# Minibinder mutations against a thiol peroxidase

The target is a thiol peroxidase from the Terrabacteria group.

Target sequence: MSERTVAFRDTQLRVLGDALQPGDKAPEVELATGFLTKSKLLADTAGKIRLVSVVPSIDTSVCDAQTRRMNQEAANLGERVVVVTVSVDLPMAQKRWCGAAGVEHVLMLSDYLNLDFGKAYGTAVPDLGAEQRSIFVIDADDVIRYVEYVPGIGQHPNYDAALAAVRALL

Starting binder sequence: SEIIEMLIMMIMEMMEMMEIVIRYIRYLENRLEEEEEEDDGDDEEIKKILDKLSRALIKAFRLRRKLAKVIKKLEKALEEEEEENQ

Here is the predicted structure of the unmutated complex.
Amino acid sequence: MSERTVAFRDTQLRVLGDALQPGDKAPEVELATGFLTKSKLLADTAGKIRLVSVVPSIDTSVCDAQTRRMNQEAANLGERVVVVTVSVDLPMAQKRWCGAAGVEHVLMLSDYLNLDFGKAYGTAVPDLGAEQRSIFVIDADDVIRYVEYVPGIGQHPNYDAALAAVRALL
Amino acid sequence: SEIIEMLIMMIMEMMEMMEIVIRYIRYLENRLEEEEEEDDGDDEEIKKILDKLSRALIKAFRLRRKLAKVIKKLEKALEEEEEENQ
């Protein structure tokens, strides 16, 4: 079994679990939506195509740019698509960021309590207590149709490839 | 209850500390951008900024982890108070 890692500055940090692949059944996880409130990633978005954008922390410049890009794209993808951002930021920090940034089209879900998303989706970086930057496209039948695990914490994902995968399902 | 109020106060104080670290991260990111835009960019200064940025990011993640633990305690305390009021 090869060890999965993500680059952070001059070092490689361990990423837990096996990478998901297109064709896999997407795991169900419960994520925080607010202080002491929670939502199920799949059940609460049933019937939708989910473009899931995973960032280590919304408060850094690359994560900010990724989320703003996803918000812009969400306005143009139509009602069949829900755009989700997952991070380990507290829900209050996510709401504060959305208010300041004018972001209204992205569903913000927090994995801050137990890294349950990170463990199930193979994004957990235990040395940081955060997730590896990644993108998942999950179709209306809860099947993964696209996945990218970004090899460096500071690298941008391939936005065009992810969006092409979403549009192929429309 | 006094326990719930104490936990809320702890969370607020830790969130204030987090905002200070995040502001510092933003400052370092701006400094890095400025150094990288110079034609004769100072490689030693860029390395110093990157080292500081890495440490600040780790501190922010550690604070978040500590906050998550306190919030779990608050969630449990709220559940116990609800049971006592039944």

Every structure and every effect on binding described here comes from computation, not experiment.

## Glu29Asn and Ser54Ala

For the Glu29Asn and Ser54Ala mutant, binding to the target probably persists unchanged. In the starting binder, Glu29 on helix 1 hydrogen-bonds to the backbone of target Ser61, while Ser54 on helix 2 only grazes target Phe8 and Arg9. The mutant cannot be placed reliably, so its contacts are unknown. The starting design stays.

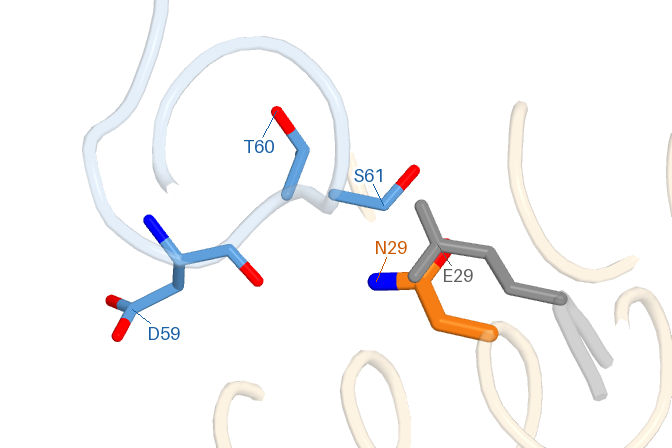
Glu29Asn near target Asp59, Thr60 and Ser61, with the old side chain gray, the new one orange and target residues blue. Dashes in these pictures mark polar contacts in a single prediction; the discussion ignores those that don't recur across predictions.

## Asp51Glu

Our model estimates that Asp51Glu does not appreciably change binding. Binder Asp51, on helix 2, forms a salt bridge with Arg9 in a target loop. Glutamate keeps the charge on a longer side chain, but the binding geometry is too uncertain to show whether the bridge survives. Asp51 is retained.

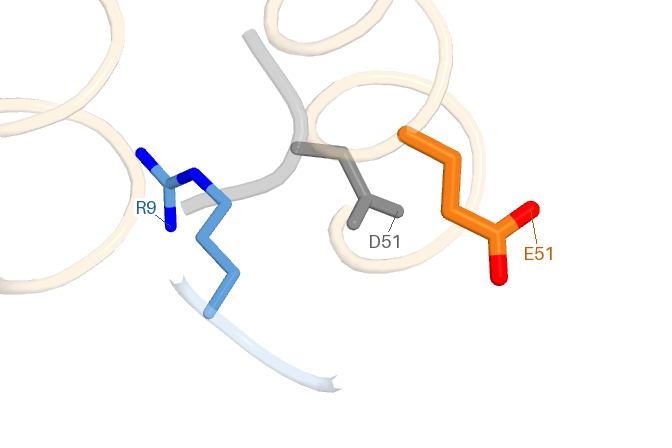
Asp51Glu beside target Arg9.

## Lys72Met

On this prediction, Lys72Met would make binding no different. Binder Lys72, on helix 2, rests on target Leu113 and hydrogen-bonds to its backbone and to Asn114. Methionine gives up those bonds but lies against both residues.

The binder also shifts. Its Ile8 and Met12 reach target Phe35, and Met12 replaces Met15 against target Met92, while binder Ile22 leaves target Asp59 and binder Glu29 loses its bond to target Ser61. Gains and losses may cancel, and the mutation is not kept.

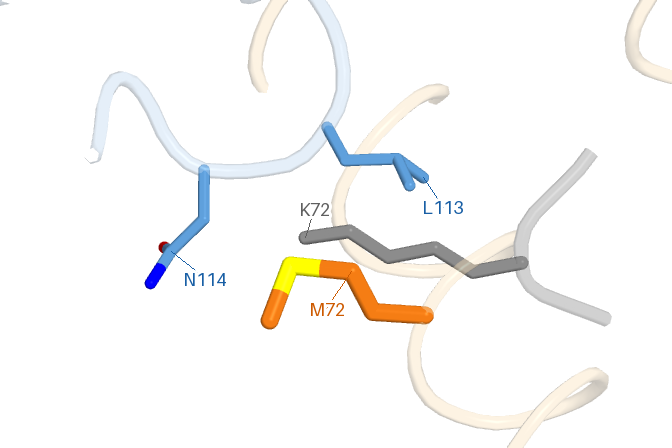
Lys72Met beside target Leu113 and Asn114.

## Leu74Gln and Leu78Thr

With Leu74Gln and Leu78Thr together, binding probably deteriorates. Toward the end of helix 2, binder Leu74 lies against target Phe35, and binder Leu78 just brushes target Leu36. The mutant has no dependable structure, but polar side chains plausibly cover this hydrophobic loop less well. Neither mutation is tested alone, and both are dropped.

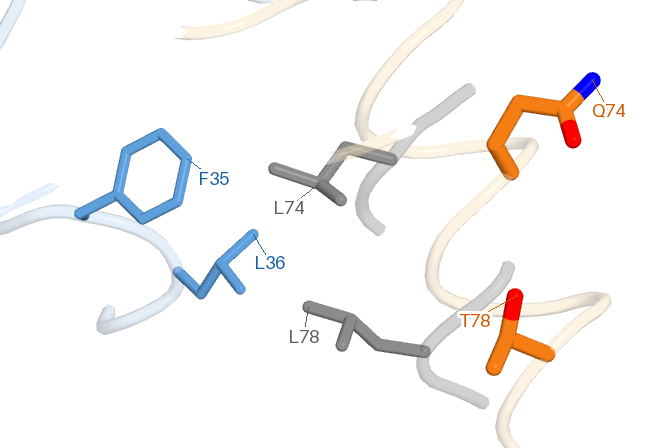
Leu74Gln and Leu78Thr, laid onto the earlier design's pose, near target Phe35 and Leu36.

## Arg64Ser and Arg65Leu

Our model estimates that Arg64Ser with Arg65Leu diminishes binding. Midway along helix 2, binder Arg64 leans on target Val88 and hydrogen-bonds to the backbone of Gly129, while binder Arg65 bonds to the backbone of target Pro126. Serine offers little packing surface, and a leucine side chain cannot hydrogen-bond. Either could matter, though the mutant's placement is uncertain. Both mutations are discarded.

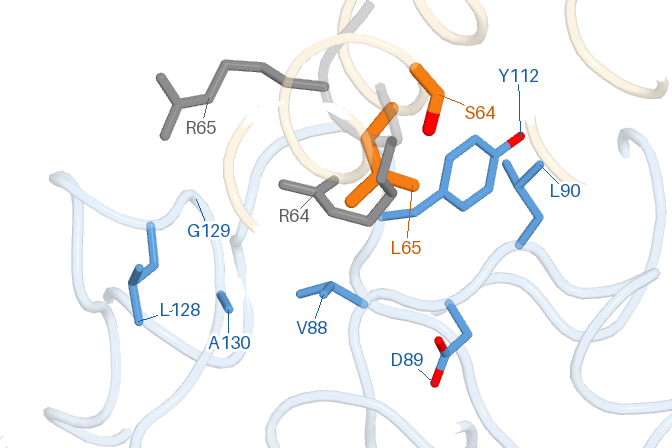
Arg64Ser and Arg65Leu, laid onto the earlier design's pose, with target Val88, Asp89, Leu90, Tyr112, Leu128, Gly129 and Ala130.

## Glu29Arg and Arg64Tyr

On this prediction, Glu29Arg with Arg64Tyr would make binding weaker. The first reverses the charge of the binder residue bonded to target Ser61. The second puts a rigid ring where a flexible arginine reaches target Val88 and Gly129. The ring may fit poorly, but no trustworthy complex emerges, and the two effects cannot be separated. The starting design remains the best design so far.

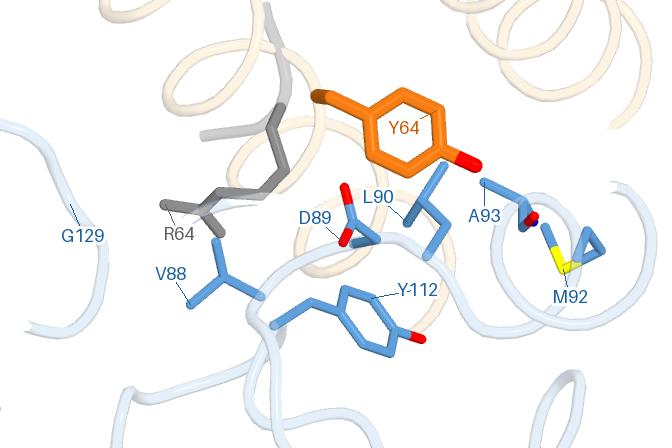
Arg64Tyr, laid onto the earlier design's pose, with target Val88, Asp89, Leu90, Met92, Ala93, Tyr112 and Gly129.

## Lys72Ile

For the Lys72Ile mutant, binding probably stays about the same. Like methionine, isoleucine sits against target Leu113 and Asn114 without the hydrogen bonds of lysine. The two mutants suggest that nonpolar contact can stand in for those bonds. Lys72 is retained.

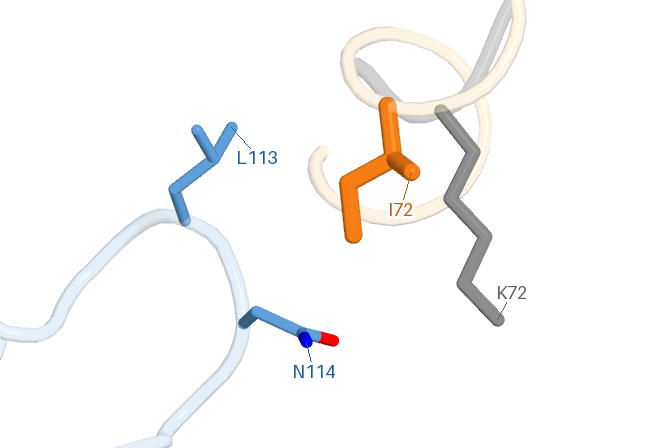
Lys72Ile beside target Leu113 and Asn114, with the old binder laid onto the new pose.

## Phe61Met

Our model estimates that Phe61Met diminishes binding. Binder Phe61, on helix 2, nestles among the target loop residues Pro56, Ser57, Leu128 and Ala130. Methionine is also hydrophobic, but its slim, flexible chain may fill this site less well than a flat ring. The mutant's position is too uncertain to confirm that, and Phe61 stays.

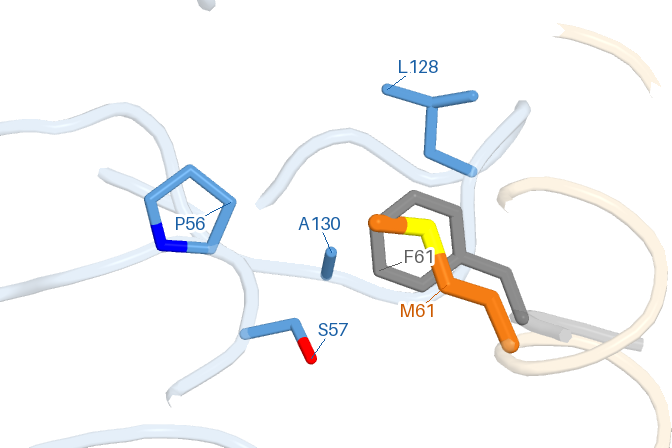
Phe61Met among target Pro56, Ser57, Leu128 and Ala130.

## Ile71Val

On this prediction, Ile71Val would make binding stronger. Binder Ile71, on helix 2, touches target Phe35 and Tyr112. Valine, one carbon smaller, contacts target Leu113 instead, and binder Ile11 on helix 1 now meets Phe35. The smaller side chain may let both helices settle more comfortably against these loops. This mutant becomes the best design so far.

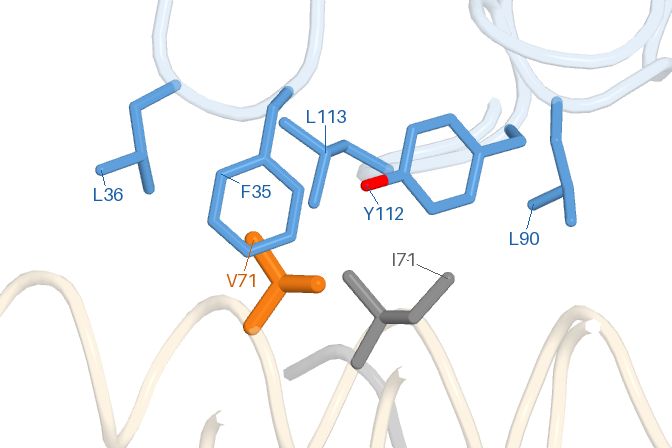
Ile71Val with target Phe35, Leu36, Leu90, Tyr112 and Leu113.

## Ala60Lys and Arg64Ile

With Ala60Lys and Arg64Ile together, binding probably improves greatly. Binder Ala60, on helix 2, has no lasting contact with the target. Lysine reaches far enough to form salt bridges with target Asp59 and Asp89 and a hydrogen bond with target Ser57.

One turn along, binder Arg64 by now lies against target Val88 and Leu90 and bonds to the backbones of Val88 and Gly129. Isoleucine gives up those bonds and fits against target Val88 and Tyr112. Elsewhere, binder Ile25 gains contact with target Asp59, and binder Glu29 gains packing and a hydrogen bond with target Ser61, while binder Ser54 loses a bond to target Arg9.

The pair appears to put positive charge beside the acids and a hydrocarbon beside the nonpolar groups, though neither mutation can take the credit alone. Both join Val71 in the best design so far.

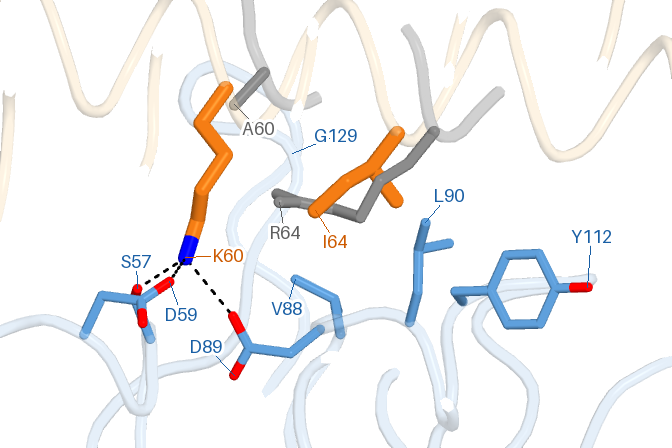
Arg64Ile and Ala60Lys with target Ser57, Asp59, Val88, Asp89, Leu90, Tyr112 and Gly129.

## Ser54Trp

Our model estimates that Ser54Trp sharply diminishes binding. Binder Ser54 now sits against target Phe8 and Arg9, and with tryptophan there the complex is no longer reliably placed. Crowding is a likely cause, which would fit the earlier tolerance of a mutant carrying the small Ala54. Serine is kept.

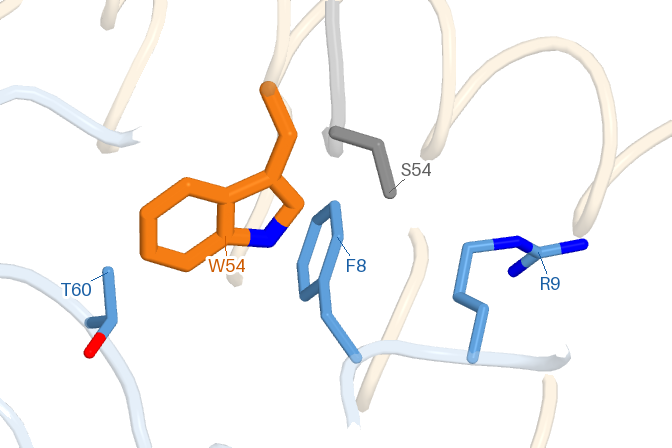
Ser54Trp near target Phe8, Arg9 and Thr60.

## Ala68Ser

On this prediction, Ala68Ser would make binding no different. Binder Ala68, on helix 2, lies against target Tyr112 and Leu113. Serine keeps those contacts, and binder Ile58 picks up target Phe8. The hydroxyl seems to fit without finding a hydrogen-bond partner on the target. Ala68 stays.

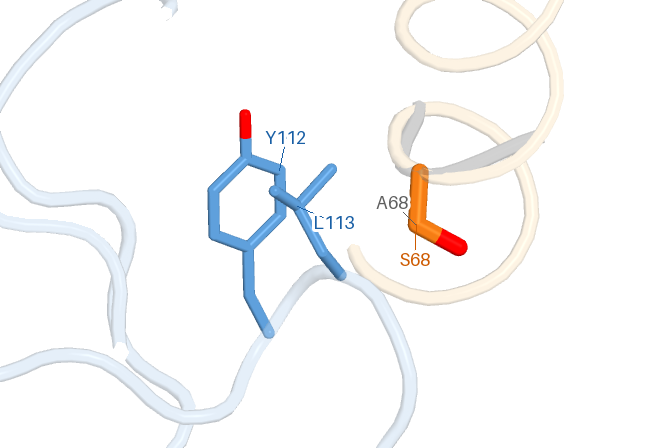
Ala68Ser beside target Tyr112 and Leu113.

## Ile64Trp

For the Ile64Trp mutant, binding probably deteriorates severely. Binder Ile64 fits against target Val88 and Tyr112, whereas the tryptophan mutant has no credible placement. Together with the Tyr64 double mutant, this suggests that the site has little room for a broad, rigid ring. Ile64 is retained.

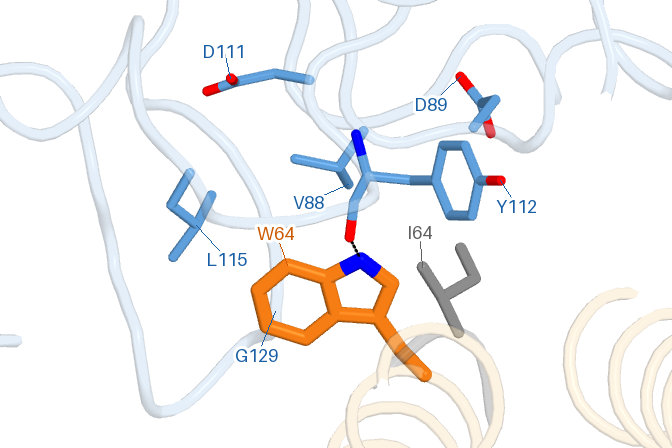
Ile64Trp with target Val88, Asp89, Asp111, Tyr112, Leu115 and Gly129.

## Leu57Phe and Val71Ile

Our model estimates that Leu57Phe with Val71Ile diminishes binding. Binder Leu57, on helix 2, touches target Thr60, and phenylalanine adds target Ser57. The restored Ile71 keeps target Leu113 and adds Phe35. Binder Met15 also gains target Phe35 and Leu90, and binder Ile58 gains target Leu128.

However, binder Ile25 leaves target Asp59, and binder Glu29 loses its hydrogen bonds to target Ser61. The added bulk may ease this part of helix 1 away from the target. Since the pair undoes the favorable Ile71Val, phenylalanine cannot be singled out. Neither mutation is kept.

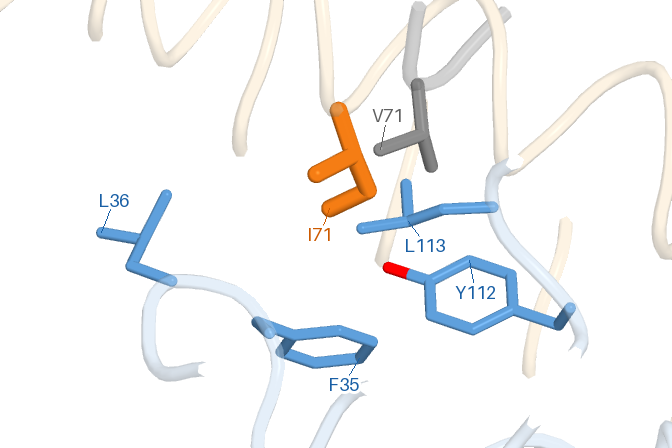
Val71Ile with target Phe35, Leu36, Tyr112 and Leu113.

## Glu75His

On this prediction, Glu75His would leave binding much as it is. Binder Glu75, on helix 2, rests on target Leu36 and forms a salt bridge with target Lys38. Histidine instead hydrogen-bonds to the backbone of target Phe35 and touches Leu113. Binder Ile58 gains target Phe8, and binder Val71 gains target Phe35. The new contacts seem to offset the lost bridge, and Glu75 stays.

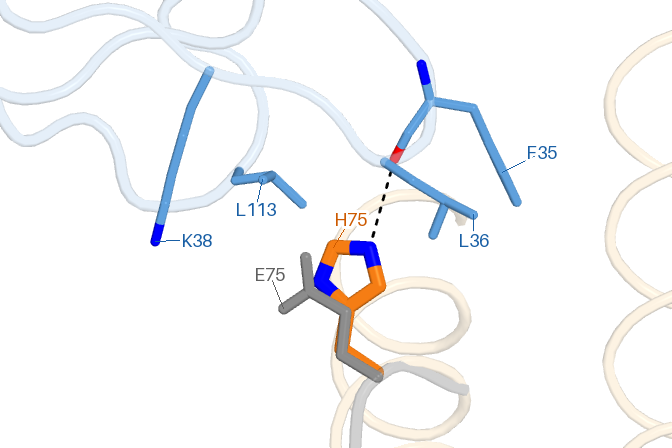
Glu75His with target Phe35, Leu36, Lys38 and Leu113.

## Glu19Leu and Leu57Phe

For the Glu19Leu and Leu57Phe mutant, binding probably deteriorates. Binder Glu19, on helix 1, forms a salt bridge with Arg96 on a target helix, which leucine hardly reaches. Binder Phe57 touches target Thr60 as leucine does, while binder Ile58 and Phe61 gain target Leu128 and Leu115, respectively.

Once again, binder Ile25 parts from target Asp59, and binder Glu29 loses its bonds to target Ser61. That both Phe57 mutants share these losses points toward the ring, although the missing salt bridge may also contribute. Both mutations are dropped.

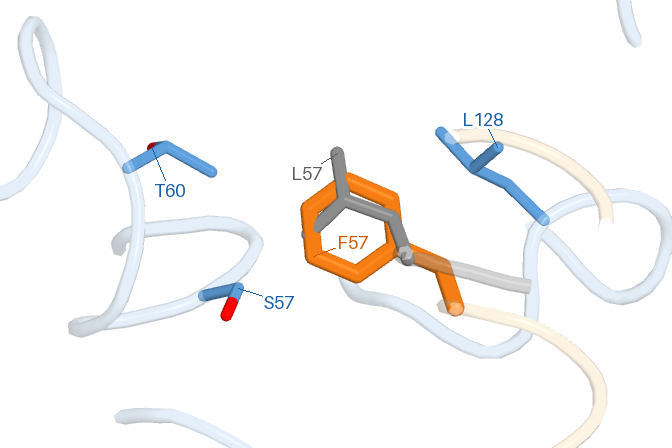
Leu57Phe with target Ser57, Thr60 and Leu128.

## Lys47Glu

Our model estimates that Lys47Glu does not noticeably change binding. Binder Lys47, early in helix 2, only skims target Arg9. Glutamate forms a salt bridge with that arginine but also comes close to the negatively charged target Asp10. Attraction and repulsion may cancel, and Lys47 is kept.

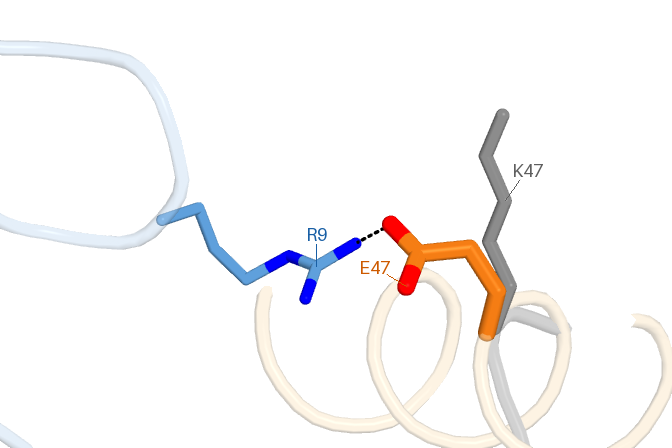
Lys47Glu beside target Arg9.

## Leu67Ile

On this prediction, Leu67Ile would make binding no different. At this helix 2 position, either side chain rests on target Leu90, so the contact seems to depend more on hydrophobic surface than on where the chain branches. Leu67 stays.

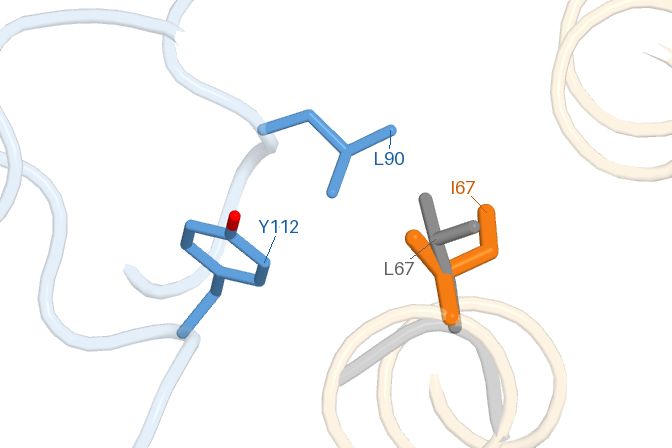
Leu67Ile near target Leu90 and Tyr112.

## The best design

The best design overall carries Ala60Lys, Arg64Ile and Ile71Val. It is predicted to bind far more strongly than the starting design, and its interface is modelled with confidence.

Final binder sequence: SEIIEMLIMMIMEMMEMMEIVIRYIRYLENRLEEEEEEDDGDDEEIKKILDKLSRALIKKFRLIRKLAKVVKKLEKALEEEEEENQ

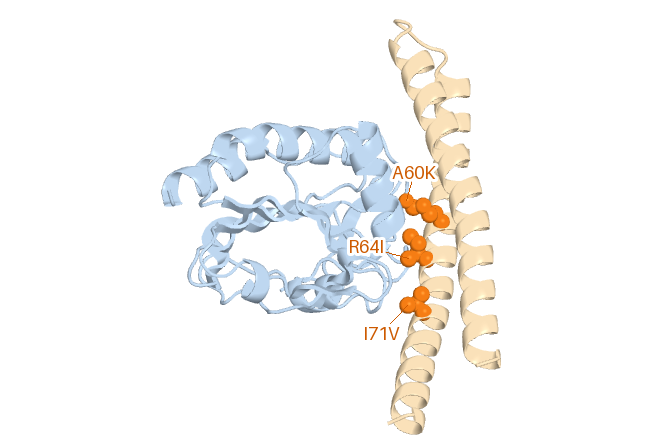
The whole final complex, with the target pale blue, the binder pale orange and the side chains that differ from the start as orange spheres.

## What this target wants from a binder

The predictions favor a helix that lays closely sized hydrophobic side chains across the target's loops. Binder position 61 suits phenylalanine, set among target Pro56, Ser57, Val88 and Leu128 to Ala130. Position 71 prefers valine to isoleucine beside target Leu113. The largest predicted gain pairs isoleucine at 64, against target Val88 and Tyr112, with lysine at 60, between target Asp59 and Asp89. Binder Leu74 covers target Phe35, position 67 takes leucine or isoleucine, and position 68 accepts alanine or serine.

On helix 1, binder Ile11 and Met15 meet target Phe35 and Met92, and binder Ile22 and Ile25 lie against target Asp59. Binder Glu19 pairs with target Arg96, and binder Glu29 bonds to target Ser61. These last two contacts look worth preserving, although neither is tested alone. Binder positions 47, 51, 72 and 75 tolerate the replacements tried, with no predicted gain.

The predictions argue most strongly against tryptophan at binder positions 54 and 64, and also against methionine at 61. On evidence from double mutants only, they disfavor phenylalanine at 57, tyrosine at 64, serine at 64 with leucine at 65, and polar residues at 74 and 78 together. A new contact is of doubtful value if it brings like charges together or loosens the other helix.